The binder covers a patch where a helix lies beside a β-strand, offering both side chains to nestle against and backbone to pair with. The patch belongs to an Asp23/Gls24 family envelope stress response protein from Eubacteriales.

Target sequence: MDVSAQSKSGRLNISEAVIGRIAQLVVRDVEGVYSMAPSPSRMRDIVLRSQRNRSILTRMNAGVAELDIYVKIKQGYRIKTVAEEIQNYVKEAVQNMTSIAVSKVNVYVQDVCVGKE

Starting nanobody: QVQLVESGGGSVQAGGSLRLSCAASGSIDDFLSMAWFRQAPGKGREGVAVISSSTYYADAVKGRFTISQDNAKNTLYLQMNSLKPEDTAMYYCAAVYVLGDSLNLFDPDLYNYWGQGTQVTVSS

The two are predicted to dock like this:
């Protein structure tokens, strides 16, 4: 699904924004998540003069969602366990709330942060 | 946090061999992906070899370089054989905690832990 397949591109963009919003709410509630983290700068963001390094990037591929999620984890948690919970909770919430299937949830742990938030 | 320190660089004649090491310290989790990148003067960093659940190599080094890992010592290795002048570059060890699939593991933007680099120079 590309921009031309989004001839009603506002509709596809709205869906991506909704998916991202659901994911963000869910990720914040996962035990061991310290905070969201910014994604690295991309050439697209530079060209569009976007200054948002979004923590959740959503792509639609053949009507199925793929997500990249950037987080910081609290010290003292198993990184893999927290990342797996993020994957599971996000996939479940997005599918339940939007009926859009989620094929991939990639979780990037950008930092491990000490204690008192 | 993961700290990475490379060693083993140096100068060799074409056709020679070098073995690079990358000592990883800090909290190491079993899903940590690690890679060797290189950067020639005036060029961007390019992926050389990646170790995750499997090993992957850039086309330019297949059959000549071998990535490996010593789990007991948290050390990543790059055995470089049949070196060519084109292999001259600063070599960097990189790591990332990522859980997912179909990732472009040769994309340097995936990696958030980097060593200082070790220079490899291959004379013709």
């Amino acid at each position: 699904m590309d921009v031309s397949a989004q001839s009603k591109s506002g509709r596809l963009n709205i869906s991506e924004a909704v998916i991202g919003r659901i994911a963000q709410l869910v990720v914040r509630d996962v035990e061991g998540v310290y905070s969201m983290a910014p994604s690295p700068s991309r050439m697209r963001d530079i060209v569009l003069r976007s200054q948002r390094n979004r923590s959740i990037l959503t792509r639609m591929n053949a009507g199925v969602a793929e997500l990249d999620i950037y987080v910081k984890i609290k010290q003292g948690y198993r990184i893999k366990t927290v990342a797996e919970e993020i994957q599971n909770y996000v996939k479940e919430a997005v599918q339940n709330m939007t009926s859009i299937a989620v094929s991939k949830v990639n979780v990037y742990v950008q930092d491990v942060c000490v204690g008192k938030e | 946090q993961v700290q990475l320190v490379e060693s083993g660089g140096g100068s060799v004649q074409a056709g020679g061999s070098l073995r690079l090491s990358c000592a990883a310290s800090g909290s190491i989790d079993d899903f940590l992906s690690m890679a060797w990148f290189r950067q020639a003067p005036g060029k961007g960093r390019e992926g050389v070899a990646v170790i995750s659940s499997s090993t992957y190599y850039a086309d330019a080094v297949k059959g000549r370089f071998t990535i490996s890992q010593d789990n007991a010592k948290n050390t990543l290795y790059l055995q470089m054989n049949s070196l060519k002048p084109e292999d001259t570059a600063m070599y960097y060890c990189a790591a990332v905690y990522v859980l997912g699939d179909s990732l472009n593991l040769f994309d340097p933007d995936l990696y958030n832990y980097w060593g200082q680099g070790t220079q490899v120079t291959v004379s013709s």

Numbering runs sequentially along each chain, not by an antibody scheme. Structures and binding changes alike come from computer prediction, not measurement. Each step makes replacements in the baseline, the best design so far.

Problem: Binder D101, in CDR3, forms a backbone hydrogen bond with target N106, while binder D107 has no steady contact. How does D101F+D107N alter recognition?

Solution: Predicted recognition worsens sharply, and no reliable bound arrangement emerges. Both replacements remove a negative charge, but the contacts do not explain the loss.

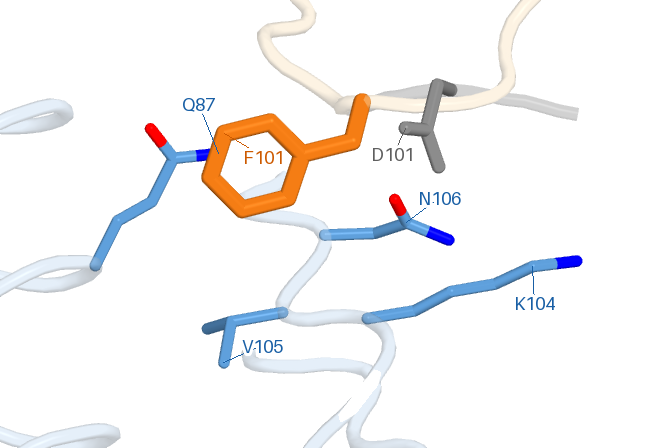
D101F near target K104 and N106, with the old side chain gray, the new one orange and target residues blue. Here and below, any dashes link polar atoms that lie close in one sampled model; the text follows the consensus of the predictions, so the two can differ.

Problem: Binder F31 rests on target I79 and K80. Binder Y97 touches target I79 and pairs backbones with V109, and binder V98 meets target Y108. Is F31Y+Y97M+V98Y a gain, a loss or neutral?

Solution: A large predicted loss, with placement uncertain. Tyrosine may be too bulky for position 98, though any of the three could be responsible.

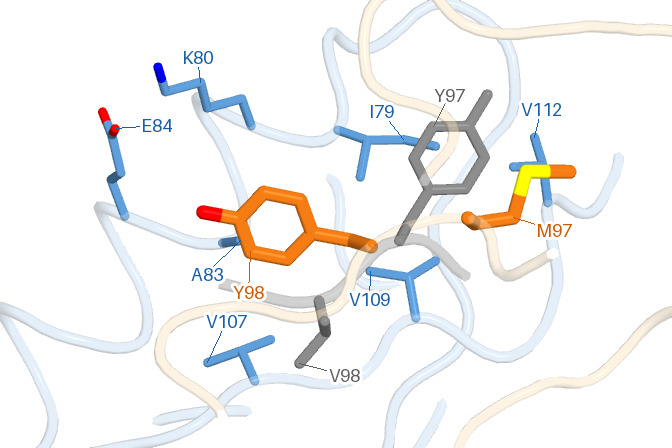
Y97M+V98Y near target I79, V107 and V109.

Problem: Binder V98 and L110 both lean on target Y108. Binder L99 lies against target A83, E84 and Q87, its backbone bonding to Q87 and V107. Does V98A+L99E+L110A make a better binder?

Solution: No, a much worse one in the prediction, without a trustworthy pose. The alanines probably uncover target Y108, and glutamate may be repelled by target E84.

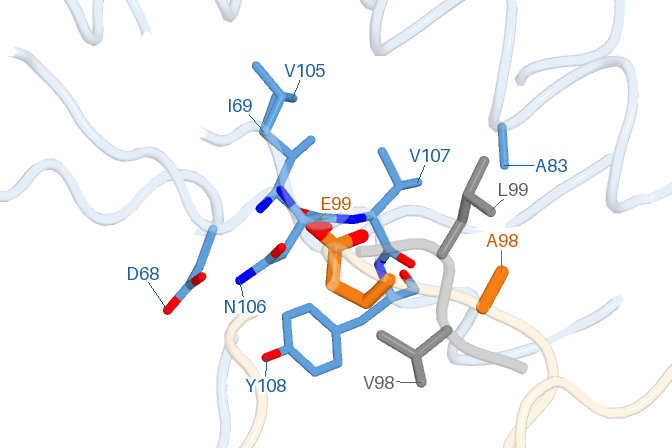
V98A+L99E overlaid on the baseline pose, near target A83, V107 and Y108.

Problem: Binder N112 hydrogen-bonds to the backbone of target V109 and Q110. Imagine a version differing only by N112D. How would its affinity compare?

Solution: Expected affinity is far lower, and docking is uncertain. Aspartate keeps the shape but cannot donate a side-chain hydrogen bond, and its charge may be unwelcome near target D111.

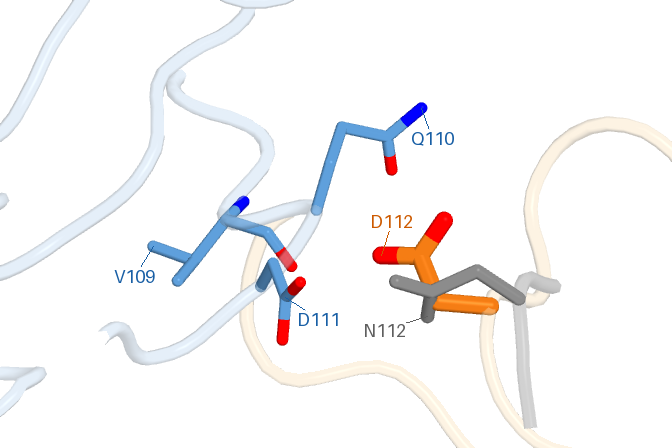
N112D overlaid on the baseline pose, near target V109, Q110 and D111.

Problem: Binder F31 covers target I79 and K80, and binder N112 holds the target strand's backbone. What does F31R+N112E do to recognition?

Solution: Modelled recognition becomes much worse, with no dependable pose. A negative charge again occupies position 112, and arginine may also clash electrostatically with target K80.

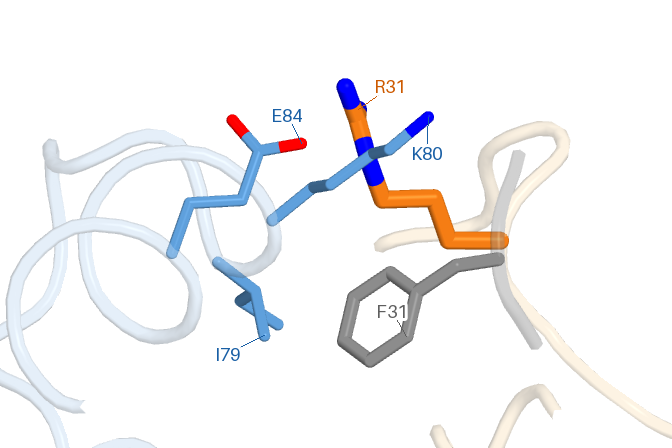
F31R overlaid on the baseline pose, near target I79, K80 and E84.

Problem: Binder D29, in CDR1, only grazes target I79 and K80. Is D29A a gain, a loss or neutral?

Solution: A large computed loss, leaving the arrangement unresolved. So light a contact does not explain it, though aspartate might shape the loop or complement target R78 and K80 from a distance.

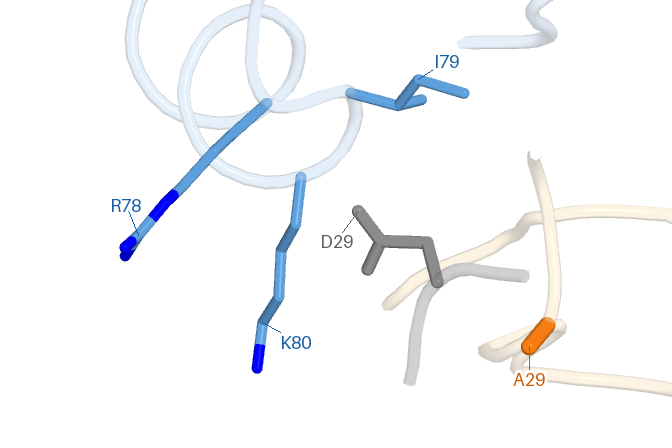
D29A overlaid on the baseline pose, near target R78, I79 and K80.

Problem: Binder L110 sits against target Y108, and binder Y113 brushes target Q110 and D111. Does L110V+Y113Q improve the binder?

Solution: No, it is predicted to be worse, and its placement is doubtful. The shorter valine may not reach the target's ring, although losing the binder's tyrosine could also matter.

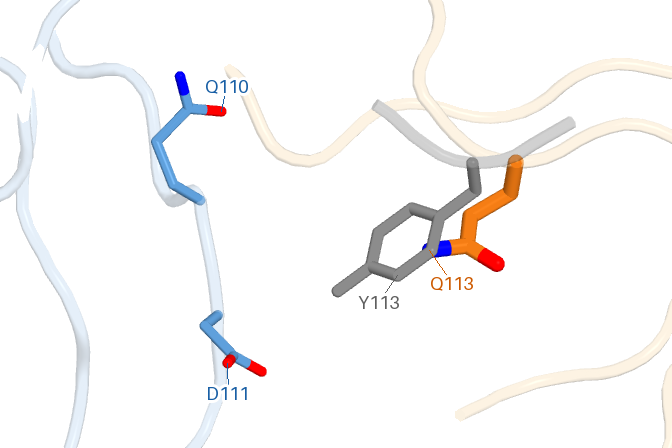
Y113Q near target Q110 and D111.

Problem: Binder Y97 contacts target I79 and V109, binder S102 hydrogen-bonds to target K104, and binder L103 touches target N106. How would affinity compare with Y97I+S102T+L103I?

Solution: Predicted affinity is far lower, with no convincing pose. All three new side chains branch close to the backbone, which might hinder CDR3 from taking its bound shape.

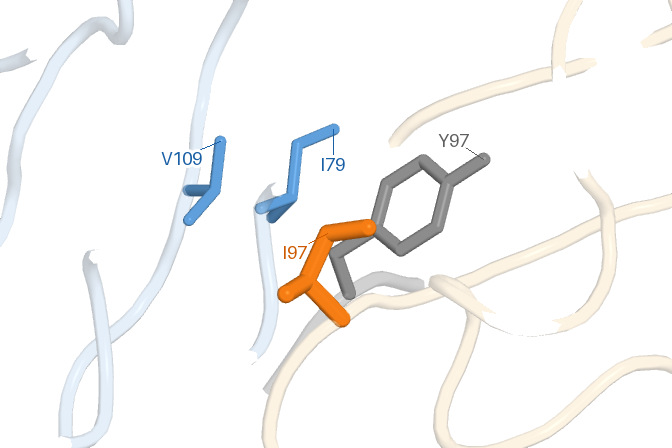
Y97I near target I79 and V109.

Problem: Binder Y97 and N112 both hydrogen-bond to the backbone of target V109. How does Y97H+N112S alter recognition?

Solution: Computed recognition worsens, and the pose is unreliable. Histidine is a more polar partner for target I79 and V109, and serine may be too short to bond as asparagine does.

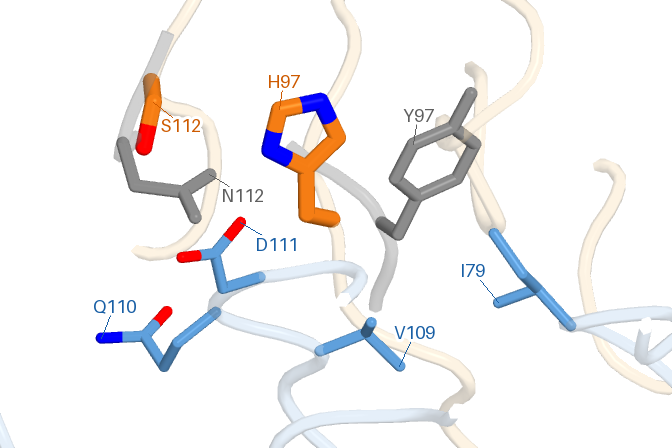
Y97H+N112S near target I79, V109, Q110 and D111.

Problem: Binder L99 bridges the target's helix and strand, while binder L110 meets target Y108. Is L99I+L110M a gain, a loss or neutral?

Solution: A large modelled loss, with no secure placement. Both positions stay hydrophobic, so side-chain shape probably matters at one or both.

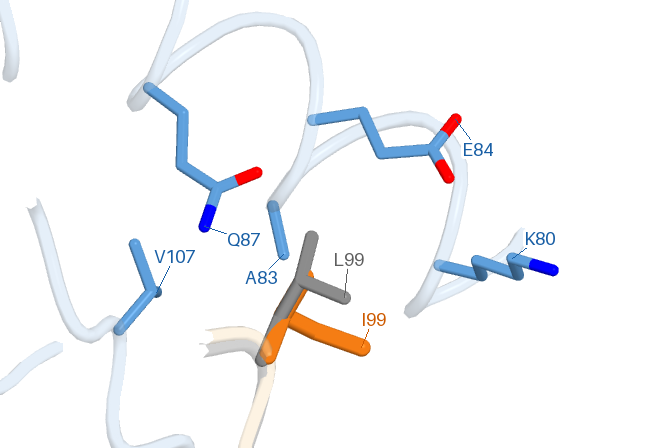
L99I near target A83, E84, Q87 and V107.

Problem: Binder Y97 lies on target I79 and V109, and binder N112 bonds to the nearby target backbone. Does Y97I+N112Q make a better binder?

Solution: No, the prediction is worse and the docking uncertain. Glutamine keeps the amide but extends its reach, while isoleucine gives up the ring. Either could spoil the fit.

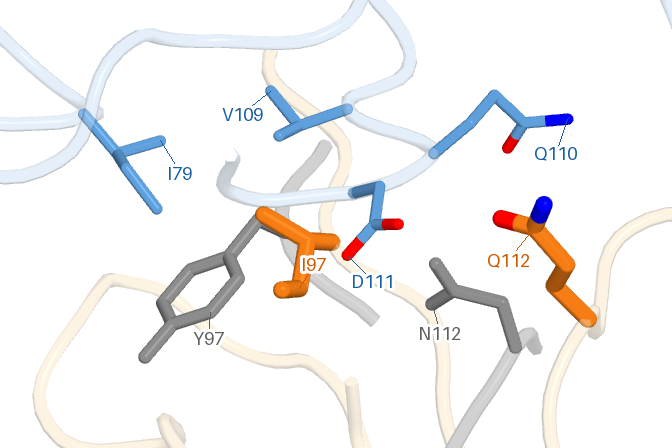
Y97I+N112Q near target I79, V109, Q110 and D111.

Problem: Binder Y97 and L99 pair backbones with target V109 and V107, and binder G100 skims target Q87 and N106. How would affinity compare with Y97T+L99T+G100P?

Solution: Expected affinity is far lower, with no credible pose. The threonines offer less nonpolar surface, and proline may forbid a turn that glycine allows.

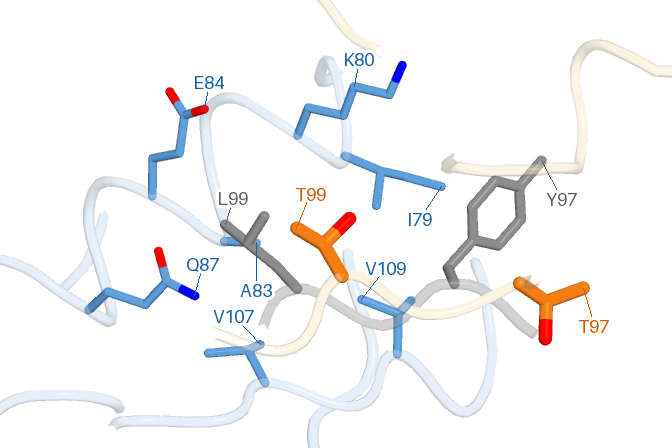
Y97T+L99T near target I79, A83, V107 and V109.

Problem: Binder Y97 touches target I79 and V109, binder L103 rests on target N106, and binder D107 has no lasting contact. How does Y97F+L103E+D107N alter recognition?

Solution: Predicted recognition improves, and this becomes the baseline. Binder F97 keeps its packing and backbone bond with target V109, and binder E103 forms a salt bridge with target K104. Binder N107 stays out of contact, while binder N112 loses its bond to target V109. Keeping the ring and adding a charge pair plausibly help, but neither is tested alone.

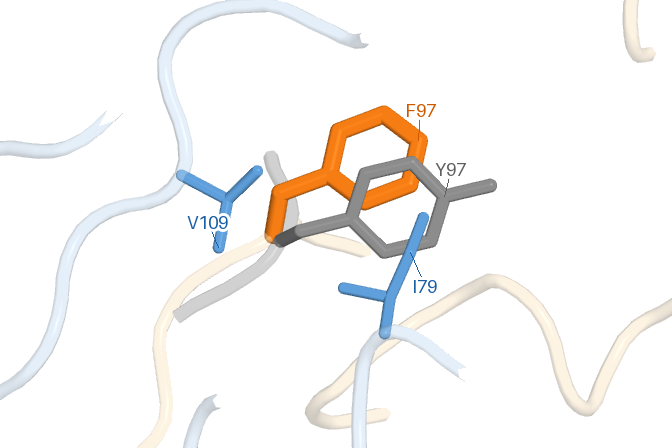
Y97F near target I79 and V109.

Problem: Binder V96, early in CDR3, has no steady contact with the target. Is V96A a gain, a loss or neutral?

Solution: A predicted gain, and it is carried forward. Alanine makes no steady contact either, but the pose shifts. Binder S53 gains a hydrogen bond to target Q87, binder L99 loses its own, and binder F97 stops packing against target V109. The effect seems indirect, perhaps because a smaller side chain lets the loop settle differently.

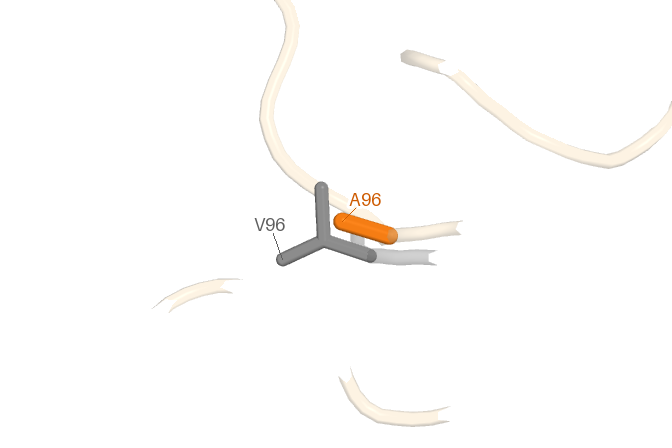
V96A, with no target residue close enough to be drawn.

Problem: Binder L32 now nestles among target I79, K80, A83 and V109. Binder V98 meets target Y108, and binder L99 lies along target A83, E84 and Q87. Does L32Y+V98E+L99Q improve the binder?

Solution: No, it is modelled as far worse, with no reliable pose. Tyrosine may crowd the space between helix and strand, while the other replacements put polar groups at nonpolar contacts.

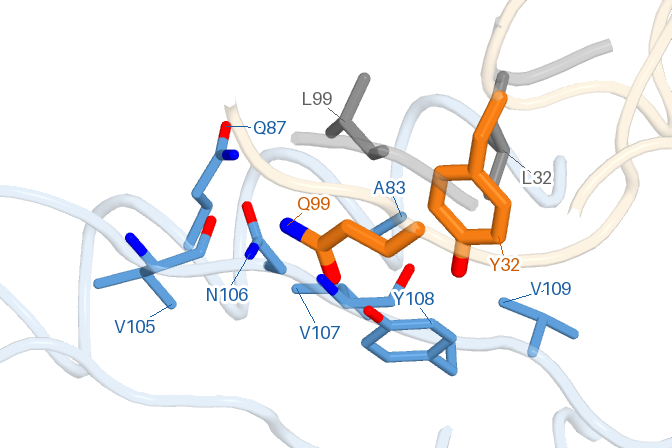
L32Y+L99Q overlaid on the baseline pose, near target A83, Q87, V107 and V109.

Problem: In this baseline, binder F31 only brushes target K80. How would affinity compare with F31D?

Solution: Computed affinity is far lower and placement is uncertain, despite the chance of a charge pair with the lysine. The contacts do not explain this, but phenylalanine may support the shape of CDR1.

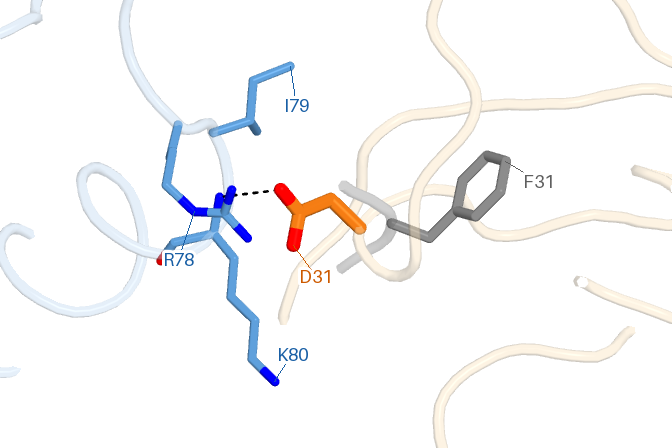
F31D near target R78, I79 and K80.

Problem: Binder S53 hydrogen-bonds to target Q87. Binder D101 and S102 both touch target K104 and bond to N106, D101 through backbone. How does S53Q+D101E+S102W alter recognition?

Solution: Predicted recognition worsens greatly. Binder Q53 and E101 keep their hydrogen bonds, but E101 leaves target K104 and binder W102 turns to target R59. Binder F97 regains packing on target V109 as binder L32 loses it. The bulky tryptophan may pull the loop away from the strand, though its effect is not isolated.

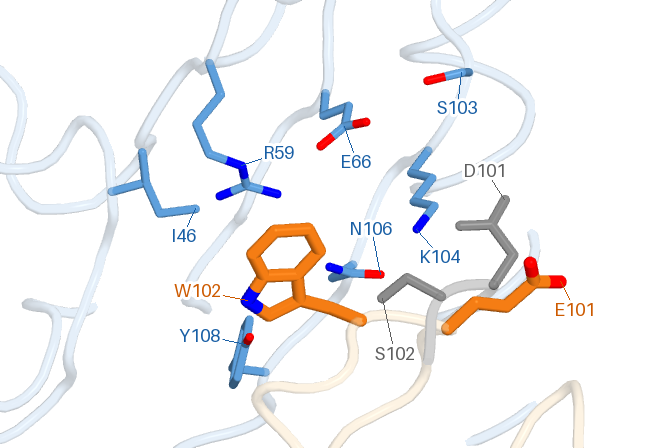
D101E+S102W near target R59, K104 and N106.

Problem: Binder D101 and S102 each lie against target K104 and hydrogen-bond to N106. Is D101F+S102G a gain, a loss or neutral?

Solution: A computed gain, and both replacements are kept. Binder F101 preserves the packing and backbone bond, while binder G102 makes no steady contact. Binder L99 recovers its bond to target Q87, and binder L110 settles against target Y108. The ring may suit lysine's nonpolar stem, with glycine easing the turn. D101F and D107N, which lose together in the first step, are now both present, so their effect apparently depends on the surrounding residues.

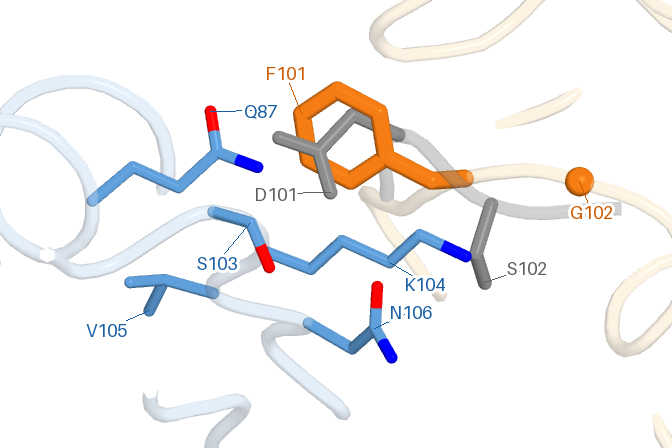
D101F+S102G near target Q87, K104 and N106.

The best design overall carries V96A+Y97F+D101F+S102G+L103E+D107N. It is predicted to bind far better than the start, with a confidently modelled interface.

Final nanobody: QVQLVESGGGSVQAGGSLRLSCAASGSIDDFLSMAWFRQAPGKGREGVAVISSSTYYADAVKGRFTISQDNAKNTLYLQMNSLKPEDTAMYYCAAAFVLGFGENLFNPDLYNYWGQGTQVTVSS

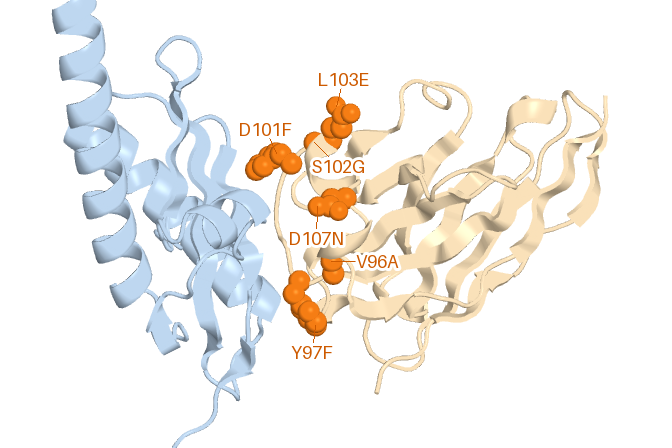
The whole final complex, with the target pale blue, the binder pale orange and side chains that differ from the start as orange spheres.

For this target, the predictions favor a CDR3 that runs along the strand, making backbone bonds from binder positions 97, 99 and 101 to target V109, V107 and N106. Nonpolar side chains fill in around it. Binder F97 covers target I79, binder L32 and L99 meet the helix around target A83, binder V98 and L110 flank target Y108, and binder F101 lies on target K104. Binder S53 supplies a hydrogen bond to target Q87.

The predictions also favor small residues at binder positions 96 and 102, and keeping binder D29, F31 and N112 even though they are not among the final main contacts. They disfavor a negative charge at binder 31 or 112. More tentatively, since these replacements come only in combinations, they disfavor polar or reshaped side chains at binder 32, 98 and 99, shorter ones at 110, loss of the six-membered ring at 97, and bulk at 102.